Researcher: The target is phospholipase A2, with this sequence: AESPGTGAGPAGSISLFPALALAGGNLLQFGVMIEKATGKLAALHYNDYGCYCGIGGSKQPVDQTDWCCHAHDCCYGRMAELGCDPKIEKYDFSVTRNNIVCAGRTECQRLTCDCDKTAALCFRGNASTYNRKYAHYPNKLCKGPTPPC

The starting minibinder is: NEEEMKRILGEDYDAIVKLFSATPPEVLEKMISALENVEDALDTGEKLLKEDPKLLGPLMLFVYLVKRYGKEVTAKFLTMVLEAKRAAQ

Structure prediction before any mutation:
């Protein structure tokens, strides 16, 4: 899924594997949030979508849903800069019909939840342009410059 | 049976079958074995993901199925997929 920003050179410091393994519980909570916000299973619909949803992230996002994932990656990168580790932050949240309410005992937990909330609502808001042709999209087809955060 | 599983999993049935059909049989066997304890299932998934990151999709879906439908439905479904894979050999 999402990884901290890796705009460094060829020896980028963050790989998908450690981030996702450490965030197993966090990944499950984000997946639940996405399902409640969109009605769609995250593992089927938002993992490996486009150029930024899932493993890795580079080049131009393919559509608005993919931009949601780019922004989420950037959000996690900002969390790392603040000394938080979003991969291990376990937060609380509740979902109403139109809103997600984040809770957490620490600022890092609340900020991580805010990153996830923004992405989940972004996915919902862009559902009308979601395109199945970008599901399981090969990274080699990604083109263009990598947008900065 | 297949008809019952289609009813339970709904419109996502074909996508779920496709994803698990592309999953190595030995991984499916480990998932089925881990269903005796949900905590063991999560630990098994973390170890498998460390060895093969491409298993993220199948593992997320596996954990989701266990939490949403329970271990019995999940075991029946995975066994059905595994049997279909063996028959296609």
């Amino acid at each position: 899924a999402e990884s901290p920003g890796t705009g460094a050179g060829p020896a980028g410091s963050i790989s998908l594997f450690p981030a996702l393994a450490l965030a197993g519980g966090n990944l499950l909570q984000f997946g639940v949030m996405i399902e409640k916000a969109t009605g769609k299973l995250a593992a089927l619909h938002y993992n490996d979508y486009g150029c930024y949803c899932g493993i890795g992230g580079s080049k131009q996002p393919v559509d608005q849903t993919d931009w949601c994932c780019h922004a989420h990656d950037c959000c996690y990168g900002r969390m790392a800069e603040l000394g938080c580790d979003p991969k291990i932050e376990k937060y609380d949240f509740s979902v109403t019909r139109n809103n997600i309410v984040c809770a957490g005992r620490t600022e890092c937990q609340r900020l991580t939840c805010d990153c996830d909330k923004t992405a989940a609502l972004c996915f919902r808001g862009n559902a009308s342009t979601y395109n199945r042709k970008y599901a399981h999209y090969p990274n080699k087809l990604c083109k263009g410059p990598t947008p900065p955060c | 049976n297949e008809e019952e599983m289609k009813r339970i999993l709904g419109e996502d049935y074909d996508a779920i079958v496709k994803l698990f059909s592309a999953t190595p049989p030995e991984v499916l066997e480990k998932m089925i074995s881990a269903l005796e304890n949900v905590e063991d299932a999560l630990d098994t998934g973390e170890k498998l993901l460390k060895e093969d990151p491409k298993l993220l999709g199948p593992l997320m879906l596996f954990v989701y199925l266990v939490k949403r439908y329970g271990k019995e439905v999940t075991a029946k479904f995975l066994t059905m997929v595994l049997e279909a894979k063996r028959a296609a050999q």

Modeller: Nothing here is measured; all structures and effects on binding are a model's predictions.

Researcher: What does L61Y+R68N do in the binder's helix 5?

Modeller: It comes out behind the start in the prediction. L61 rests against target A43 and L44, and R68 forms a salt bridge with target E35; the variant has no reliable placement. A bulkier ring or the lost charge could be responsible.

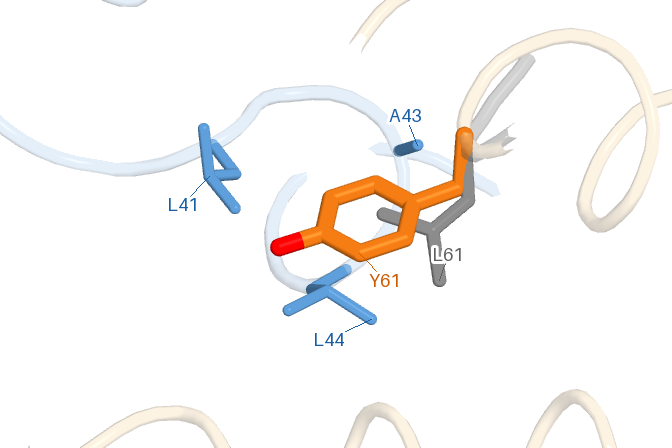
L61Y overlaid on the earlier pose near target L41, A43 and L44, with the old side chain gray, the new one orange and target residues blue. Throughout, dashed lines are the polar contacts of just the one model drawn; the text follows the consensus of the predictions, so the two can differ.

Researcher: And E46T+P53I, in helices 4 and 5?

Modeller: Predicted affinity is higher, making this the running best. I53 packs against target I55, which proline only grazed, and T46 brushes target G25 and L28, where glutamate had no stable contact. The binder shifts, bringing its L42 and L49 onto target L28, while its L56 replaces M60 on target L27. Its Y64 and R68 lose their polar bonds to target E35. Broader hydrophobic packing may outweigh that loss, though neither change can be credited alone.

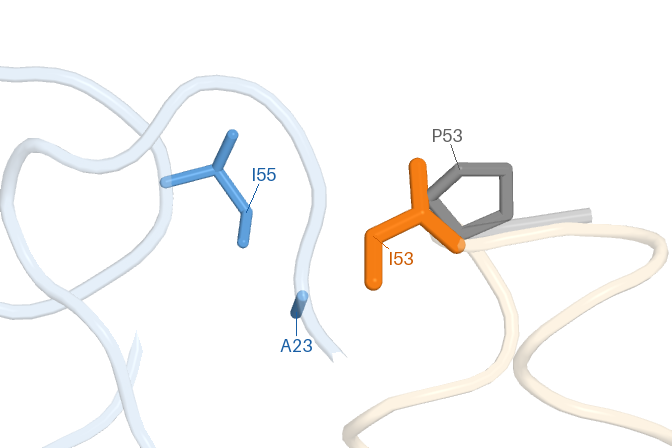
P53I near target A23 and I55, with the old binder overlaid on the new pose.

Researcher: What about L56H in helix 5?

Modeller: It scores far below the running best. Leucine lies against target L27, whereas with histidine the model cannot settle on a pose. A polar ring probably suits that greasy contact poorly.

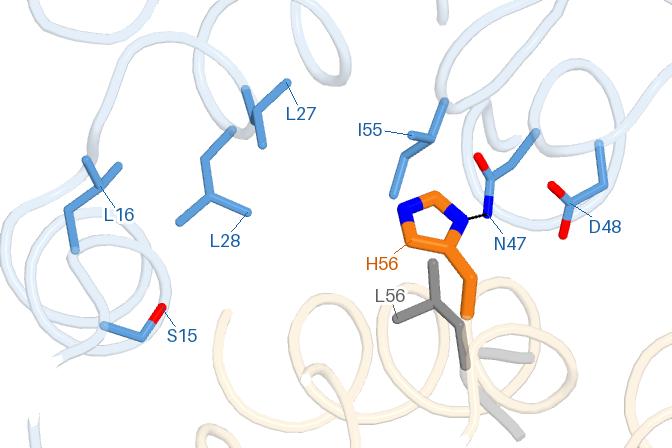
L56H with target L27, L28, N47 and I55.

Researcher: How does D43N in helix 4 fare?

Modeller: It is a much poorer predicted binder. D43 pairs with target K90, and the variant's placement is uncertain. Asparagine is similar in size but neutral, which suggests the charge matters.

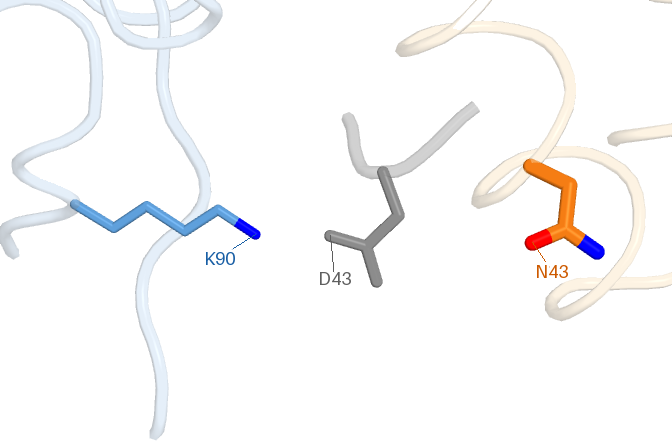
D43N overlaid on the earlier pose beside target K90.

Researcher: And L56F?

Modeller: It underperforms in silico. Leucine's contact with target L27 gives way to an ill-defined complex. Phenylalanine costs less than histidine, so hydrophobicity seems to help, but leucine's size and shape apparently count too.

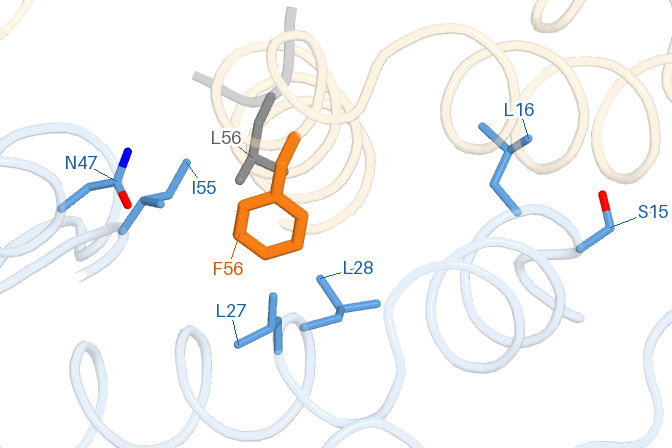
L56F with target L27, L28, N47 and I55.

Researcher: What happens with D12P+L61R, in helices 2 and 5?

Modeller: Predicted affinity is far lower. D12 sits against target L41 and L44, and L61 now against target L41; the variant finds no convincing pose. Proline could disturb the helix, or arginine could bring charge into a nonpolar patch.

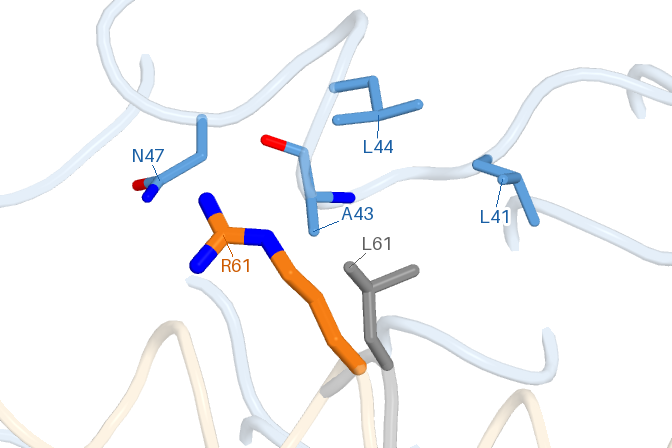
L61R overlaid on the earlier pose near target L41, A43, L44 and N47.

Researcher: What about I53V?

Modeller: It scores level with the running best, so I53 stays. Both side chains meet target I55, suggesting that either branched hydrophobe serves.

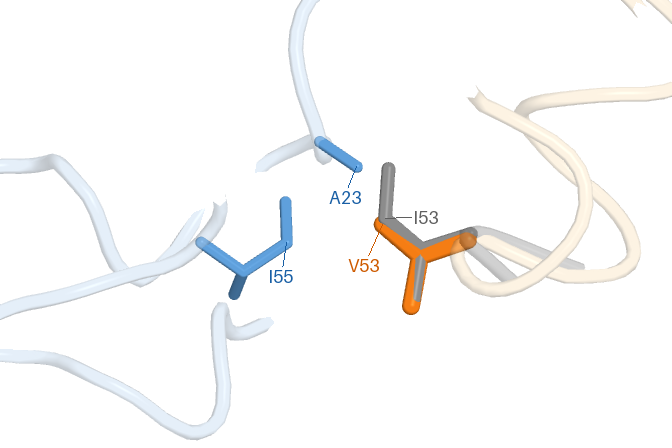
I53V near target A23 and I55.

Researcher: And D12I+L49Y?

Modeller: That pair comes out far behind in the prediction. D12 contacts target L41 and L44, and L49, in helix 4, covers target L28. The variant cannot be placed reliably. Tyrosine may be too bulky there, but the trial does not separate the changes.

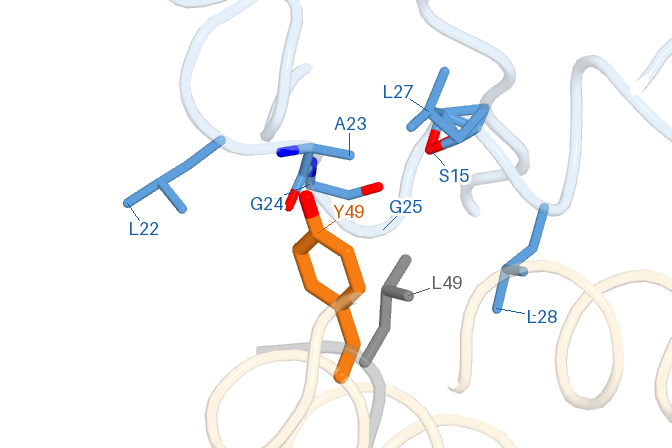
L49Y overlaid on the earlier pose near target G24, G25, L27 and L28.

Researcher: How does T46Q+L59M compare?

Modeller: Predicted affinity is about the same, and neither change is kept. Glutamine skims target G24, N26 and K90 as well as the G25 and L28 that threonine brushes. In helix 5, methionine takes over leucine's contact with target L28. Extra glancing contacts seem to add little.

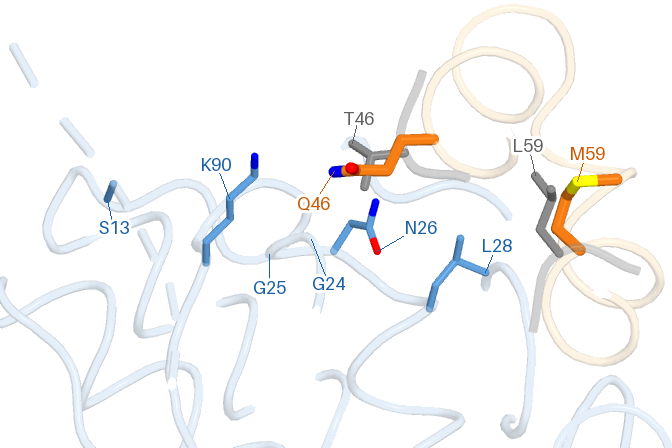
T46Q+L59M with target G24, G25, N26, L28 and K90.

Researcher: What does G57I+Y64W do in helix 5?

Modeller: It underperforms badly in silico. G57 lies just within reach of target A43 and N47, while Y64 leans on target E35 and L41. With both enlarged, no dependable pose emerges, perhaps because of crowding.

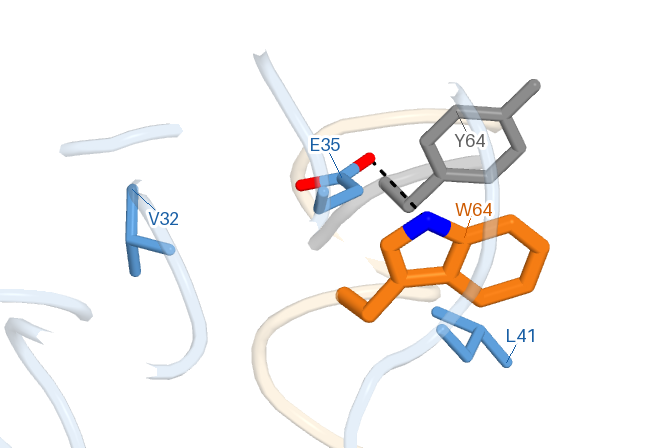
Y64W with target V32, E35 and L41.

Researcher: And G57V alone?

Modeller: It scores far below the running best. Glycine's light contact with target A43 and N47 gives way to an uncertain placement. There seems to be no room for a branched side chain, which could also explain the previous trial.

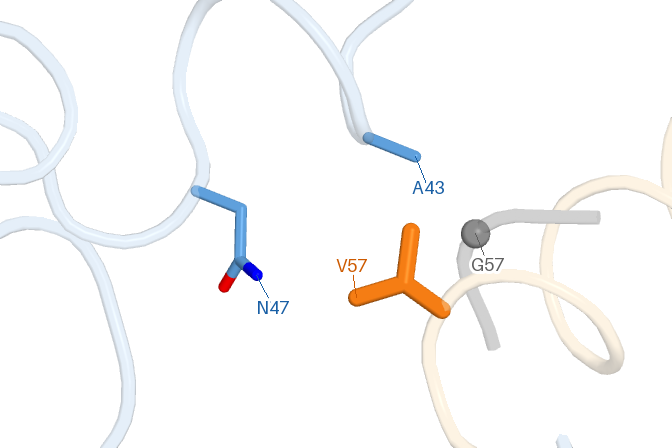
G57V beside target A43 and N47.

Researcher: What about V63D, in the same helix?

Modeller: Predicted affinity is much lower. Valine packs against target L28, and the aspartate variant has no trustworthy pose. Burying a carboxylate against leucine would shed its water with nothing in return.

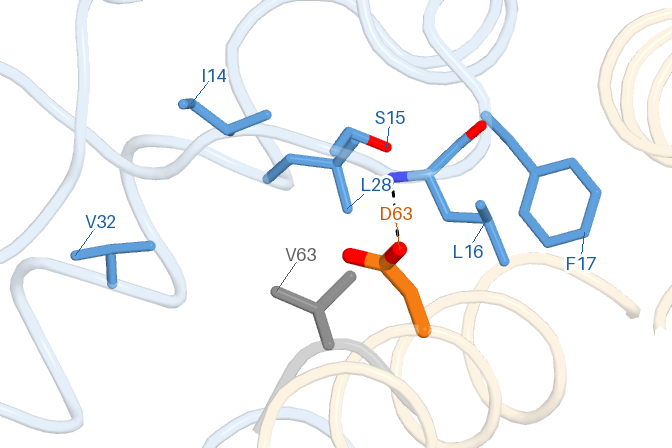
V63D with target L16, F17, L28 and V32.

Researcher: How does D12I+Y64N fare?

Modeller: It roughly ties in the prediction, so the running best stands. I12 keeps aspartate's contacts with target L41 and L44. N64 gives up tyrosine's packing against target E35, retains L41, and hydrogen-bonds to the target backbone at G31 and A42. As the pose shifts, binder R68 bonds to target E35 and the G39 backbone, binder I53 trades target I55 for L20, and binder I16 leaves target L41. Gains and losses may cancel. The tolerance of I12 here also casts suspicion on L49Y in the earlier pair.

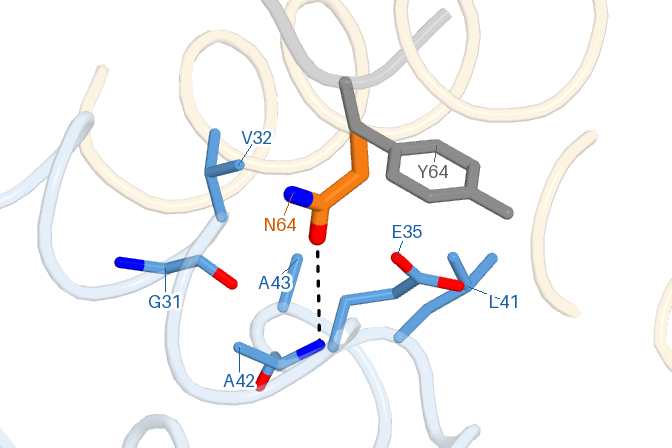
Y64N with target G31, E35, L41 and A42.

Researcher: And Y64E?

Modeller: It comes out far ahead in the prediction and becomes the running best. Where tyrosine lay against target E35 and L41, glutamate nestles against G31, L41 and A42 and hydrogen-bonds to the backbone of target A42 and A43. Those residues begin a helix, where free backbone NH groups plausibly welcome a negative charge. The pose also shifts, adding a salt bridge from binder E11 to target K40 and bringing binder L49 and L65 onto target G24 and L41, respectively.

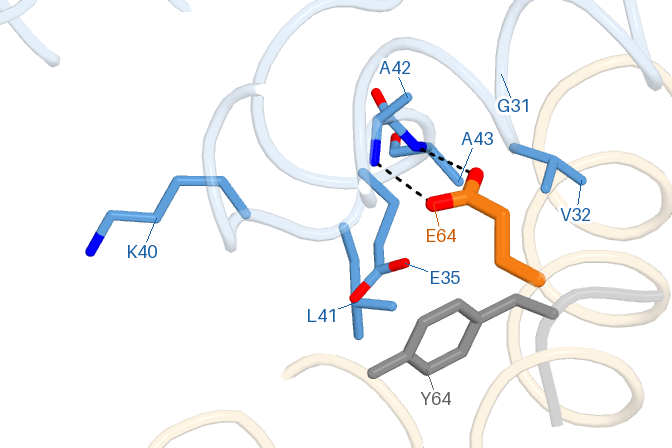
Y64E with target G31, K40, L41, A42 and A43.

Researcher: What about V38G, in a binder loop?

Modeller: It outperforms the running best in silico and is carried forward. Neither valine nor glycine makes a lasting contact with the target. Binder R68 gains packing against target L41, but the contacts do not really explain the result.

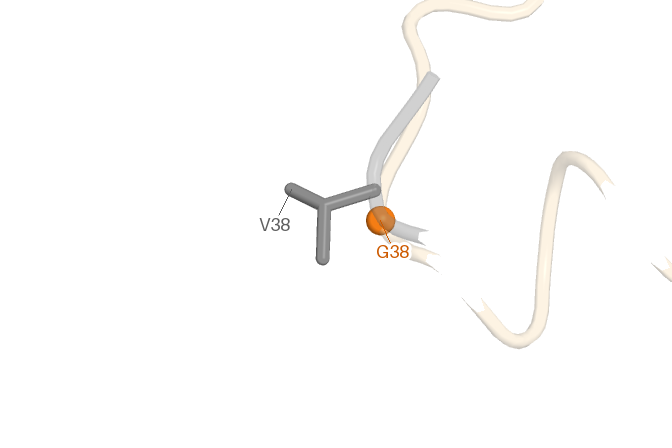
V38G, with no target residue close enough to be drawn.

Researcher: What does V63A+E64R do?

Modeller: It makes a far poorer predicted binder. Alanine loses valine's faint contact with target L28 and V32. Arginine lies against target V32, E35 and L41 and forms a salt bridge with E35, but lacks glutamate's backbone hydrogen bonds. Binder L61, K67 and R68 also lose packing against target A43, V32 and E35, respectively. The new salt bridge probably cannot replace the backbone bonds, though V63A may share the blame.

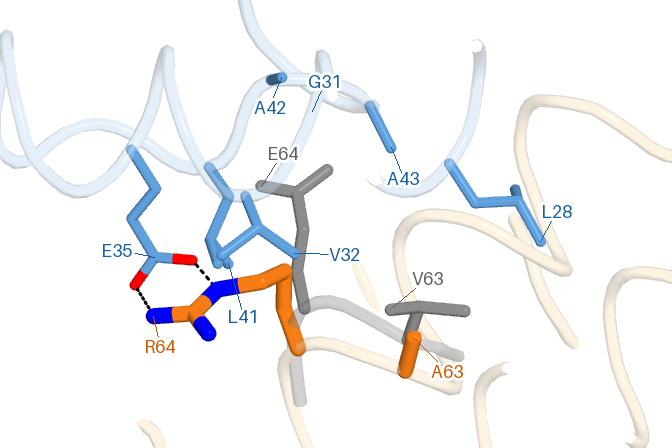
V63A+E64R with target L28, V32, E35, L41, A42 and A43.

Researcher: Which design is best overall?

Modeller: The one carrying V38G+E46T+P53I+Y64E, which scores far above the start and has a confidently predicted interface: NEEEMKRILGEDYDAIVKLFSATPPEVLEKMISALENGEDALDTGTKLLKEDIKLLGPLMLFVELVKRYGKEVTAKFLTMVLEAKRAAQ

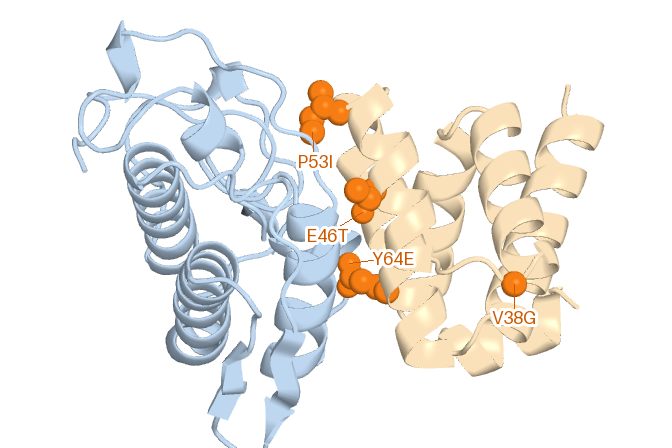
The whole final complex, with the target pale blue, the binder pale orange and side chains that differ from the start as orange spheres.

Researcher: What does this target want from a binder?

Modeller: The predictions favor an aliphatic face on helices 4 and 5: binder L42, L49, L59 and M60 around target L28, leucine at 56 against target L27 and I55, and isoleucine or valine at 53 against target I55. A second patch, target L41, A43 and L44, is covered by binder D12, A15, I16, L61 and L65.

They also favor well-placed polar anchors, above all glutamate at 64 for the target backbone at A42 and A43, and aspartate at 43 for target K90. Binder T46 bonds to the backbone of target G25, and binder R68 to target E35 and the G39 backbone. Glycine is preferred at binder 57 and, for unclear reasons, at 38.

They disfavor rings at binder 56, branched side chains at 57, a neutral amide at 43 and a negative charge at 63. Proline at 12, tyrosine at 49 or 61, arginine at 61 or 64 and asparagine at 68 are also suspect, though each appears only alongside another change.